# Designing a minibinder against the FAD-binding domain of UDP-N-acetylenolpyruvoylglucosamine reductase

The surface to be covered combines strand, helix and loop, with nonpolar side chains lying among polar groups. It belongs to the PCMH-type FAD-binding domain of UDP-N-acetylenolpyruvoylglucosamine reductase from Clostridium perfringens, an enzyme of cell wall synthesis.

Target sequence: RVGGPADILVTPVNEEQVVNTLKLCREYNVPYFILGNGSNILVKDGGISGVVIKFNKLNKITTEGNCVTAQSGALLKDVSKAALENNLRGFEFACGIPGSIGGAVFMNAGAYDGEMAHVIKSARVIDENCNIKNLTKEELELGYRSSIVMKKGYVVIEATVELESG

Starting binder, 77 residues: MATAKYKEDSLEIRIEKKNGKYEVRVKYKDESLVKSAEGDGLMVFKVNGKTVIVYVSDDTVKMKLPDGRKVELELEN

Predicted structure:
Amino acid sequence: RVGGPADILVTPVNEEQVVNTLKLCREYNVPYFILGNGSNILVKDGGISGVVIKFNKLNKITTEGNCVTAQSGALLKDVSKAALENNLRGFEFACGIPGSIGGAVFMNAGAYDGEMAHVIKSARVIDENCNIKNLTKEELELGYRSSIVMKKGYVVIEATVELESG
Amino acid sequence: MATAKYKEDSLEIRIEKKNGKYEVRVKYKDESLVKSAEGDGLMVFKVNGKTVIVYVSDDTVKMKLPDGRKVELELEN
Repeated sequence: RVGGPADILVTPVNEEQVVNTLKLCREYNVPYFILGNGSNILVKDGGISGVVIKFNKLNKITTEGNCVTAQSGALLKDVSKAALENNLRGFEFACGIPGSIGGAVFMNAGAYDGEMAHVIKSARVIDENCNIKNLTKEELELGYRSSIVMKKGYVVIEATVELESG
Repeated sequence: MATAKYKEDSLEIRIEKKNGKYEVRVKYKDESLVKSAEGDGLMVFKVNGKTVIVYVSDDTVKMKLPDGRKVELELEN
């Protein structure tokens, strides 16, 4: 069997577009894959083809008090830089980790001196019914390379970390 | 007003952009379906048992045809 057809690359620019894309894919049984967790794997051989959702345009980072809030596609290095520029410490472990904050929440990304579970305050996700929910640190169930997002197939759209002044 | 058209065998697809709004018409054999959108985004059509995926972004139209082929068009004035 010869290789499969090309997928349609969708690059949402806001949360409404992400929700609508997921609703349509789920309603019409269109296969989809979310690119932005460090994976670049597409269907290689006659497998599932449909839509690839890339979050690179959802990358806004804001800081308020001791909290940094970033859209899912924001790169960990950029979130770490924003924290340092605002004199917030605790996110330095992430500066060398490739990928986005959404991917980091998905798998509880970490290094020897820290992990997302140490700093996460909350994340906004799209659940299996395409409803947006705000999950607390405890509700995220972050563990070794795991999260409720991974277990339930939720989609991270925004994450908030709580850091320390200093 | 900008438009793009695609026609192959029994499949016809027409995209019109007017005042920032899109109208997409998909006809397959004797059935057609029209959908509208206020801006860029994904649309999915089920017409006469066939699925057509249409994604509009930055005046580029990307489509996935029922047979799996990807077609890319530009909206033109």

The binder meets the target with its strands, covering target Ile8 and Val10 on a strand, the helical residues Thr21, Leu24 and Tyr28, and the loop residues Thr11, Val30 and Ser49. Every structure here, and every gain, loss or lack of change, is estimated by computation rather than measured.

Each variant is built on and compared with the incumbent, the best design so far. Substitutions are always in the binder.

## 1. Positions 35, 46 and 58

The first variant changes lysine 35 to arginine, lysine 46 to arginine and aspartate 58 to glutamate. Lys35 hydrogen-bonds to target Tyr28, Lys46 lies against the same tyrosine, and Asp58, in a loop, grazes target Lys57.

These substitutions raise a flag: a large predicted loss of affinity. The variant cannot be placed reliably on the target. All charges are preserved, so side-chain shape may matter, but no single substitution can be blamed.

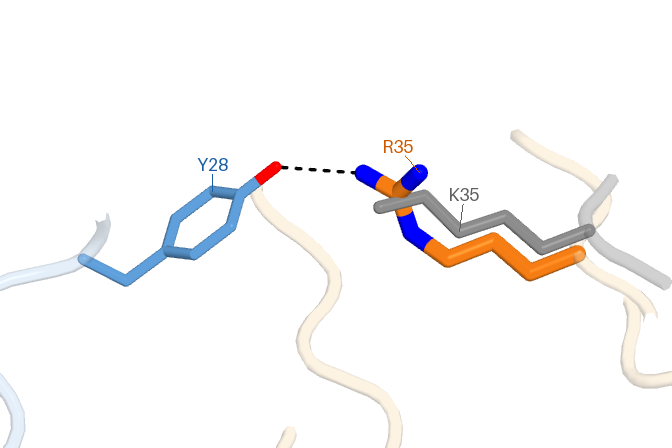
Lysine 35 to arginine beside target Tyr28, with the old side chain in gray, the new one in orange and the target in blue. Here and below, any dashes link polar atoms that lie close in one sampled model; the description keeps to bonds found in a majority of the models.

## 2. Positions 35 and 64

Next come lysine 35 to isoleucine and lysine 64 to asparagine. Lys35 bonds to target Tyr28, while Lys64 rests against target Ile8 and Ser49 and hydrogen-bonds to the serine.

Due to this pair, the modelled interaction is severely undermined, and no dependable binding geometry emerges. Isoleucine's side chain cannot hydrogen-bond and asparagine lacks lysine's reach, so either could be responsible.

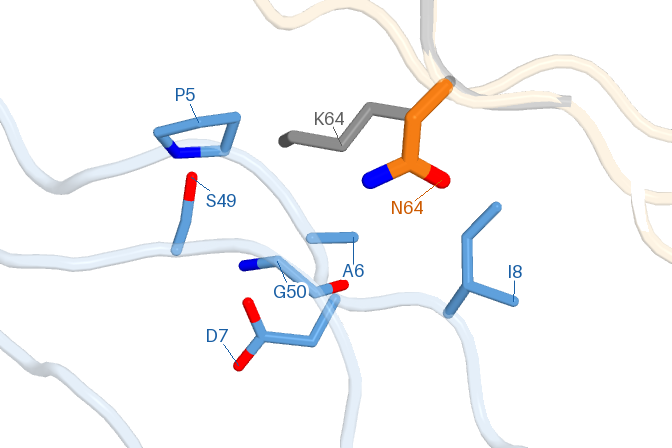
Lysine 64 to asparagine, overlaid on the incumbent's pose, near target Ala6, Ile8 and Ser49.

## 3. Position 40

This variant changes aspartate 40 to phenylalanine, in a loop that only brushes target Gln17.

Put simply, the binder is predicted to stick far less tightly. Its position on the target becomes uncertain, and the aspartate's faint contact does not explain so large an effect.

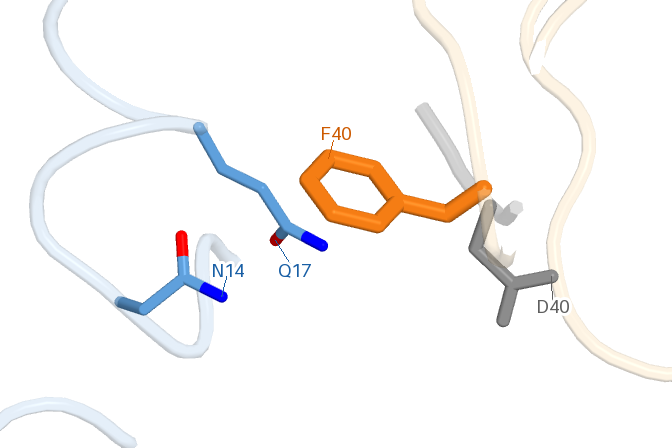
Aspartate 40 to phenylalanine, overlaid on the incumbent's pose, near target Asn14 and Gln17.

## 4. Position 44

The substitution is valine 44 to isoleucine, at a strand position touching target Tyr28.

The flag here is a predicted gain in affinity. Ile44 keeps Tyr28 and also reaches target Leu24 and Val30. Isoleucine retains the beta-branching that suits a strand, and its extra carbon probably fills space among these nonpolar neighbors. This variant becomes the incumbent.

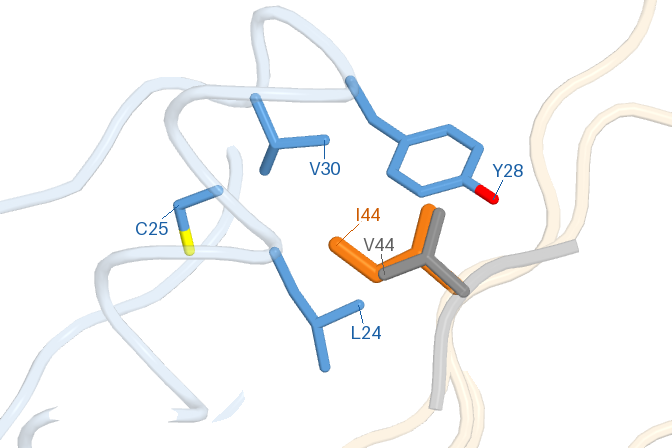
Valine 44 to isoleucine among target Leu24, Cys25, Tyr28 and Val30.

## 5. Positions 42 and 44

Here we have leucine 42 to valine and isoleucine 44 to tyrosine. Leu42 lies against target Thr21 and Leu24, and Ile44 against target Leu24, Tyr28 and Val30.

Owing to these substitutions, the predicted interaction is greatly weakened, with no trustworthy placement. Valine may leave a gap, tyrosine may crowd the site, or both.

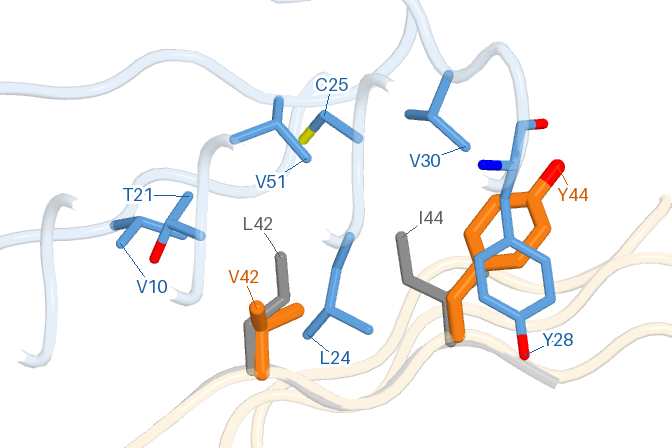
Leucine 42 to valine and isoleucine 44 to tyrosine, overlaid on the incumbent's pose, near target Thr21, Leu24, Tyr28 and Val30.

## 6. Positions 35, 44 and 63

This variant combines lysine 35 to leucine, isoleucine 44 to leucine and methionine 63 to lysine. Lys35 bonds to target Tyr28, Ile44 contacts target Leu24, Tyr28 and Val30, and Met63 skims target Ile8.

In short, the binder is expected to hold much less tightly, and its pose is unresolved. Removing a hydrogen bond, moving a branch point and adding a charge are all possible causes.

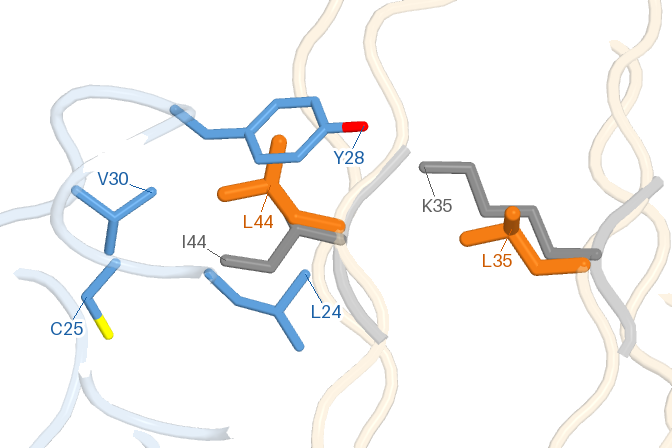
Isoleucine 44 to leucine and lysine 35 to leucine, overlaid on the incumbent's pose, near target Leu24, Tyr28 and Val30.

## 7. Positions 35, 64 and 67

The substitutions are lysine 35 to asparagine, lysine 64 to phenylalanine and aspartate 67 to alanine. Lys35 bonds to target Tyr28. Lys64 touches target Ile8 and hydrogen-bonds to target Ser49 and the Ala6 backbone. Asp67 has no stable contact.

The calculation flags a steep loss of affinity and finds no convincing pose. Asparagine may be too short to reach Tyr28, and phenylalanine cannot replace the bonds of Lys64, but the effects are inseparable.

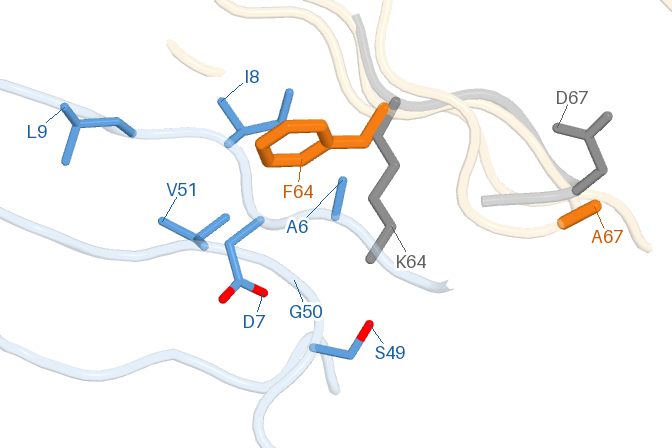
Lysine 64 to phenylalanine and aspartate 67 to alanine, overlaid on the incumbent's pose, near target Ala6, Ile8 and Ser49.

## 8. Position 35

Now lysine 35 to valine is made alone, at the residue that hydrogen-bonds to target Tyr28.

Due to this substitution, the computed interaction is badly undermined, again without a reliable pose. Losing Lys35 is therefore enough, at least with valine in its place. A need for lysine's long, flexible chain and terminal amine would also fit the results with arginine, isoleucine, leucine and asparagine, although those came with other substitutions.

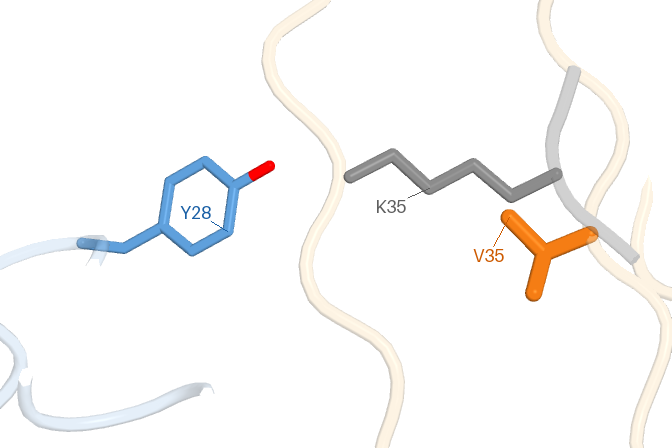
Lysine 35 to valine beside target Tyr28.

## 9. Positions 57, 67 and 69

This variant carries serine 57 to arginine, aspartate 67 to tryptophan and arginine 69 to glutamate. Binder Ser57 grazes target Lys57, and the other two have no lasting contact.

Put simply, the binder is predicted to stick about as tightly as before. Arg57 hydrogen-bonds to target Thr11, including its backbone, but brings a positive charge close to target Lys57, which may offset the benefit. Trp67 and Glu69 remain unengaged, while binder Lys70 gains a bond to the backbone of target Asp7. The incumbent stays.

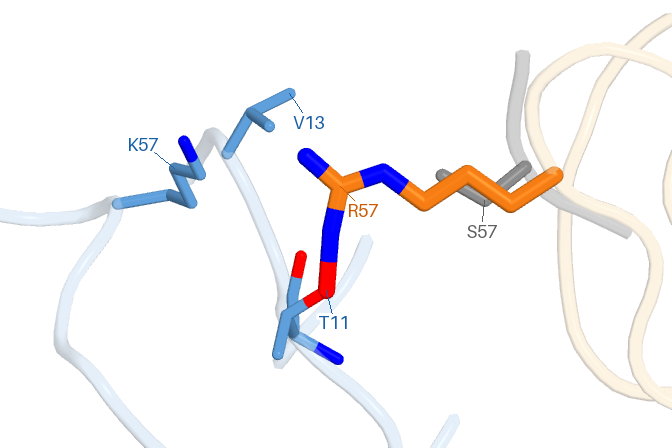
Serine 57 to arginine near target Thr11, Val13 and Lys57.

## 10. Position 40

Aspartate 40 to phenylalanine is now made with Ile44 present. The aspartate still makes only glancing contact with target Gln17.

The flag is a large predicted drop in affinity. This time there is a pose, with Phe40 lying against Gln17, but that contact does not account for the loss. An added contact need not mean a better design.

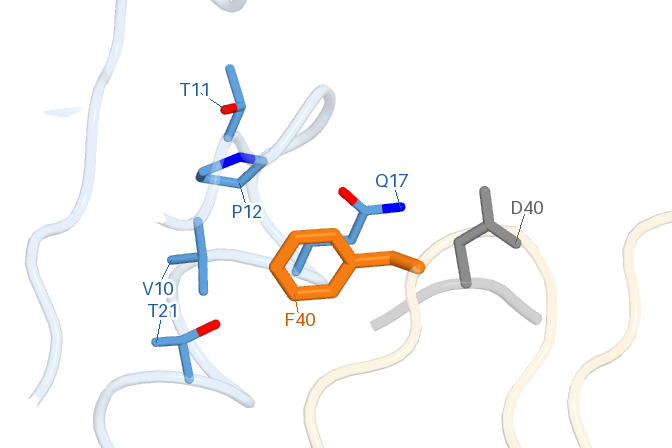
Aspartate 40 to phenylalanine near target Val10, Pro12, Gln17 and Thr21.

## 11. Positions 40 and 51

Here aspartate 40 to phenylalanine is paired with threonine 51 to leucine. Asp40 brushes target Gln17, and Thr51, on a strand, has no consistent contact.

Due to the pair, the predicted interaction is reinforced. Leu51 meets target Tyr28, Phe40 reaches target Val10 as well as Gln17, and binder Leu42 also gains Val10.

Only Leu51 separates this variant from the previous one, so it makes the difference when Phe40 is present. Its contact with Tyr28 may seat the binder so that the phenylalanine fits. Leu51 is untested alone, and both substitutions enter the new incumbent.

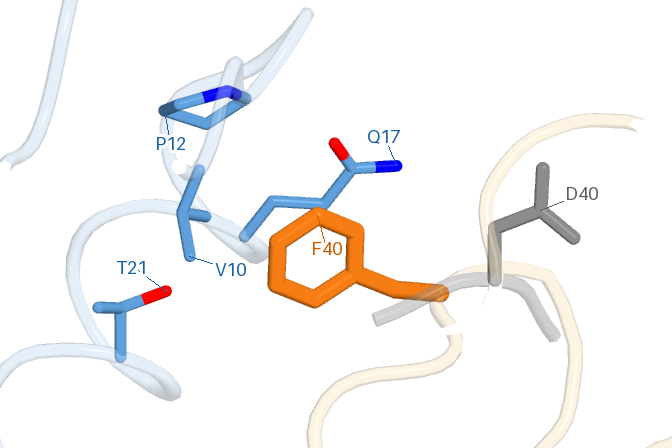
Aspartate 40 to phenylalanine, in the variant with Leu51, near target Val10, Pro12, Gln17 and Thr21.

## 12. Positions 42 and 51

The substitutions are leucine 42 to methionine and leucine 51 to methionine. Leu42 touches target Val10, Thr21 and Leu24, and Leu51 touches target Tyr28.

In plain terms, the binder is expected to stick much less tightly. Met42 keeps Thr21 and Leu24 but loses Val10, Met51 trades Tyr28 for target Val30, and binder Lys70 loses contact with target Ile8. Methionine is also nonpolar, so leucine's branched shape probably matters at one or both positions.

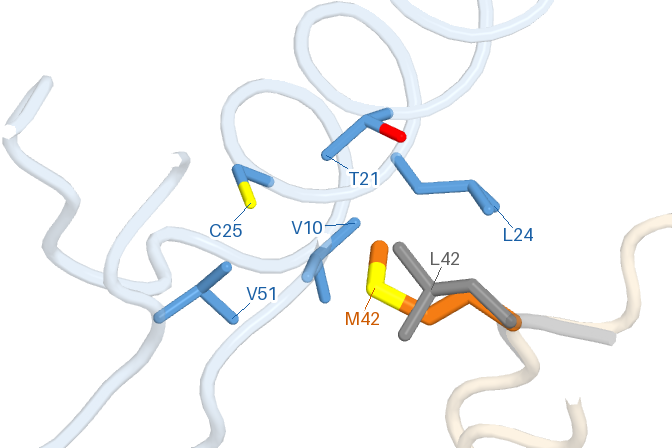
Leucine 42 to methionine near target Val10, Thr21 and Leu24.

## 13. Positions 44, 55 and 70

This variant has isoleucine 44 to leucine, tyrosine 55 to isoleucine and lysine 70 to isoleucine. On the target, Ile44 contacts Leu24, Tyr28 and Val30. Tyr55 covers Ile8, Leu9 and Val10 and bonds to the Thr11 backbone. Lys70 touches Ile8 and bonds to the Asp7 backbone.

The prediction flags a major loss of affinity, with no credible placement. Neither new isoleucine can hydrogen-bond through its side chain, and Leu44 may fit poorly, but the cause is not isolated.

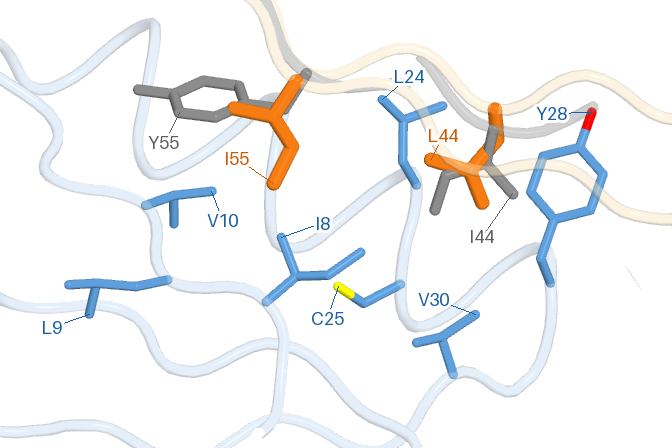
Tyrosine 55 to isoleucine and isoleucine 44 to leucine near target Ile8, Val10, Leu24 and Tyr28.

## 14. Positions 31, 57 and 70

Next are glutamate 31 to aspartate, serine 57 to glutamate and lysine 70 to arginine. Glu31 and Ser57 have no persistent contact in the incumbent, while Lys70 touches target Ile8 and bonds to the target's Asp7 backbone.

As a result of these substitutions, the modelled interaction is strengthened. Glu57 hydrogen-bonds to target Thr11 and forms a salt bridge with target Lys57, offering an opposite charge where arginine offered a like one. Arg70 lies along target Pro5, Ala6 and Ile8 and bonds to the Pro5 backbone. Asp31 stays clear of the target. Glu57 and Arg70 are both plausible contributors, and all three substitutions pass into the new incumbent.

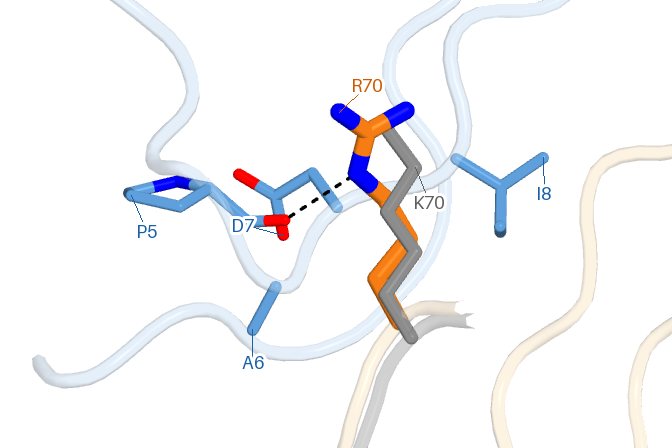
Lysine 70 to arginine alongside target Pro5, Ala6, Asp7 and Ile8.

## 15. Position 15

The substitution is isoleucine 15 to valine, at a strand position with no regular target contact.

Put simply, the binder is predicted to stick much as before. Val15 is equally uninvolved, and the small trim is presumably tolerated by the fold. The incumbent stays.

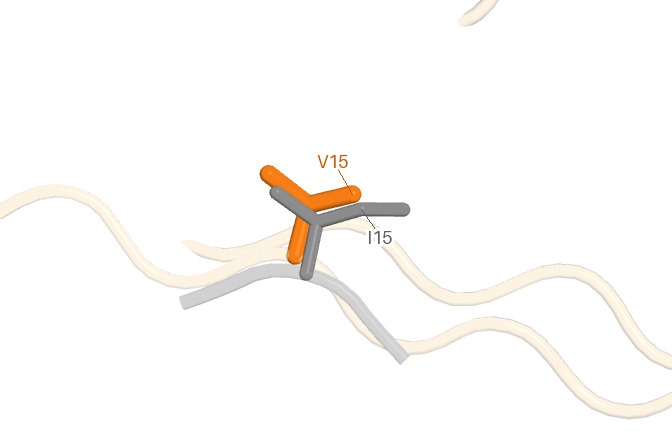
Isoleucine 15 to valine, with no target residue near enough to draw.

## What this target wants from a binder

The best design is variant 14, which carries Asp31, Phe40, Ile44, Leu51, Glu57 and Arg70. It has a confidently modelled interface and is predicted to bind far better than the start.

Final binder: MATAKYKEDSLEIRIEKKNGKYEVRVKYKDDSLVKSAEGFGLMIFKVNGKLVIVYVEDDTVKMKLPDGRRVELELEN

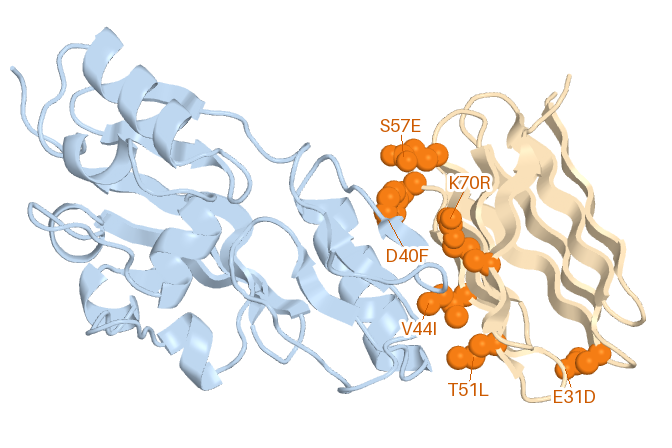
The final complex, with the target in pale blue, the binder in pale orange and side chains that differ from the start as orange spheres.

The predictions favor a closely fitted nonpolar center. Branched aliphatic side chains at binder positions 42, 44 and 51 (leucine, isoleucine and leucine) cover target Val10, Thr21, Leu24 and Tyr28. Binder Lys46 against Tyr28 and Ile53 against target Ile8 and Val30 extend that cover, though neither is tested alone. Phe40, over target Val10, Gln17 and Asn20, is favored only alongside Leu51.

Around this center, the predictions favor side chains with reach and a polar tip. The clearest case is binder Lys35, bonded to target Tyr28. Evidence is less direct for Tyr55 across the target strand and Thr11 backbone, an acidic residue at 57 facing target Lys57, Lys64 beside target Ile8 and Ser49, and Arg70 at the target's Pro5 backbone.

They argue against replacing Lys35, introducing Phe40 alone, and exchanging both leucines 42 and 51 for methionine. Variants with leucine or tyrosine at 44 also fare poorly, though always with other substitutions, and a positive charge facing target Lys57 comes with no predicted gain.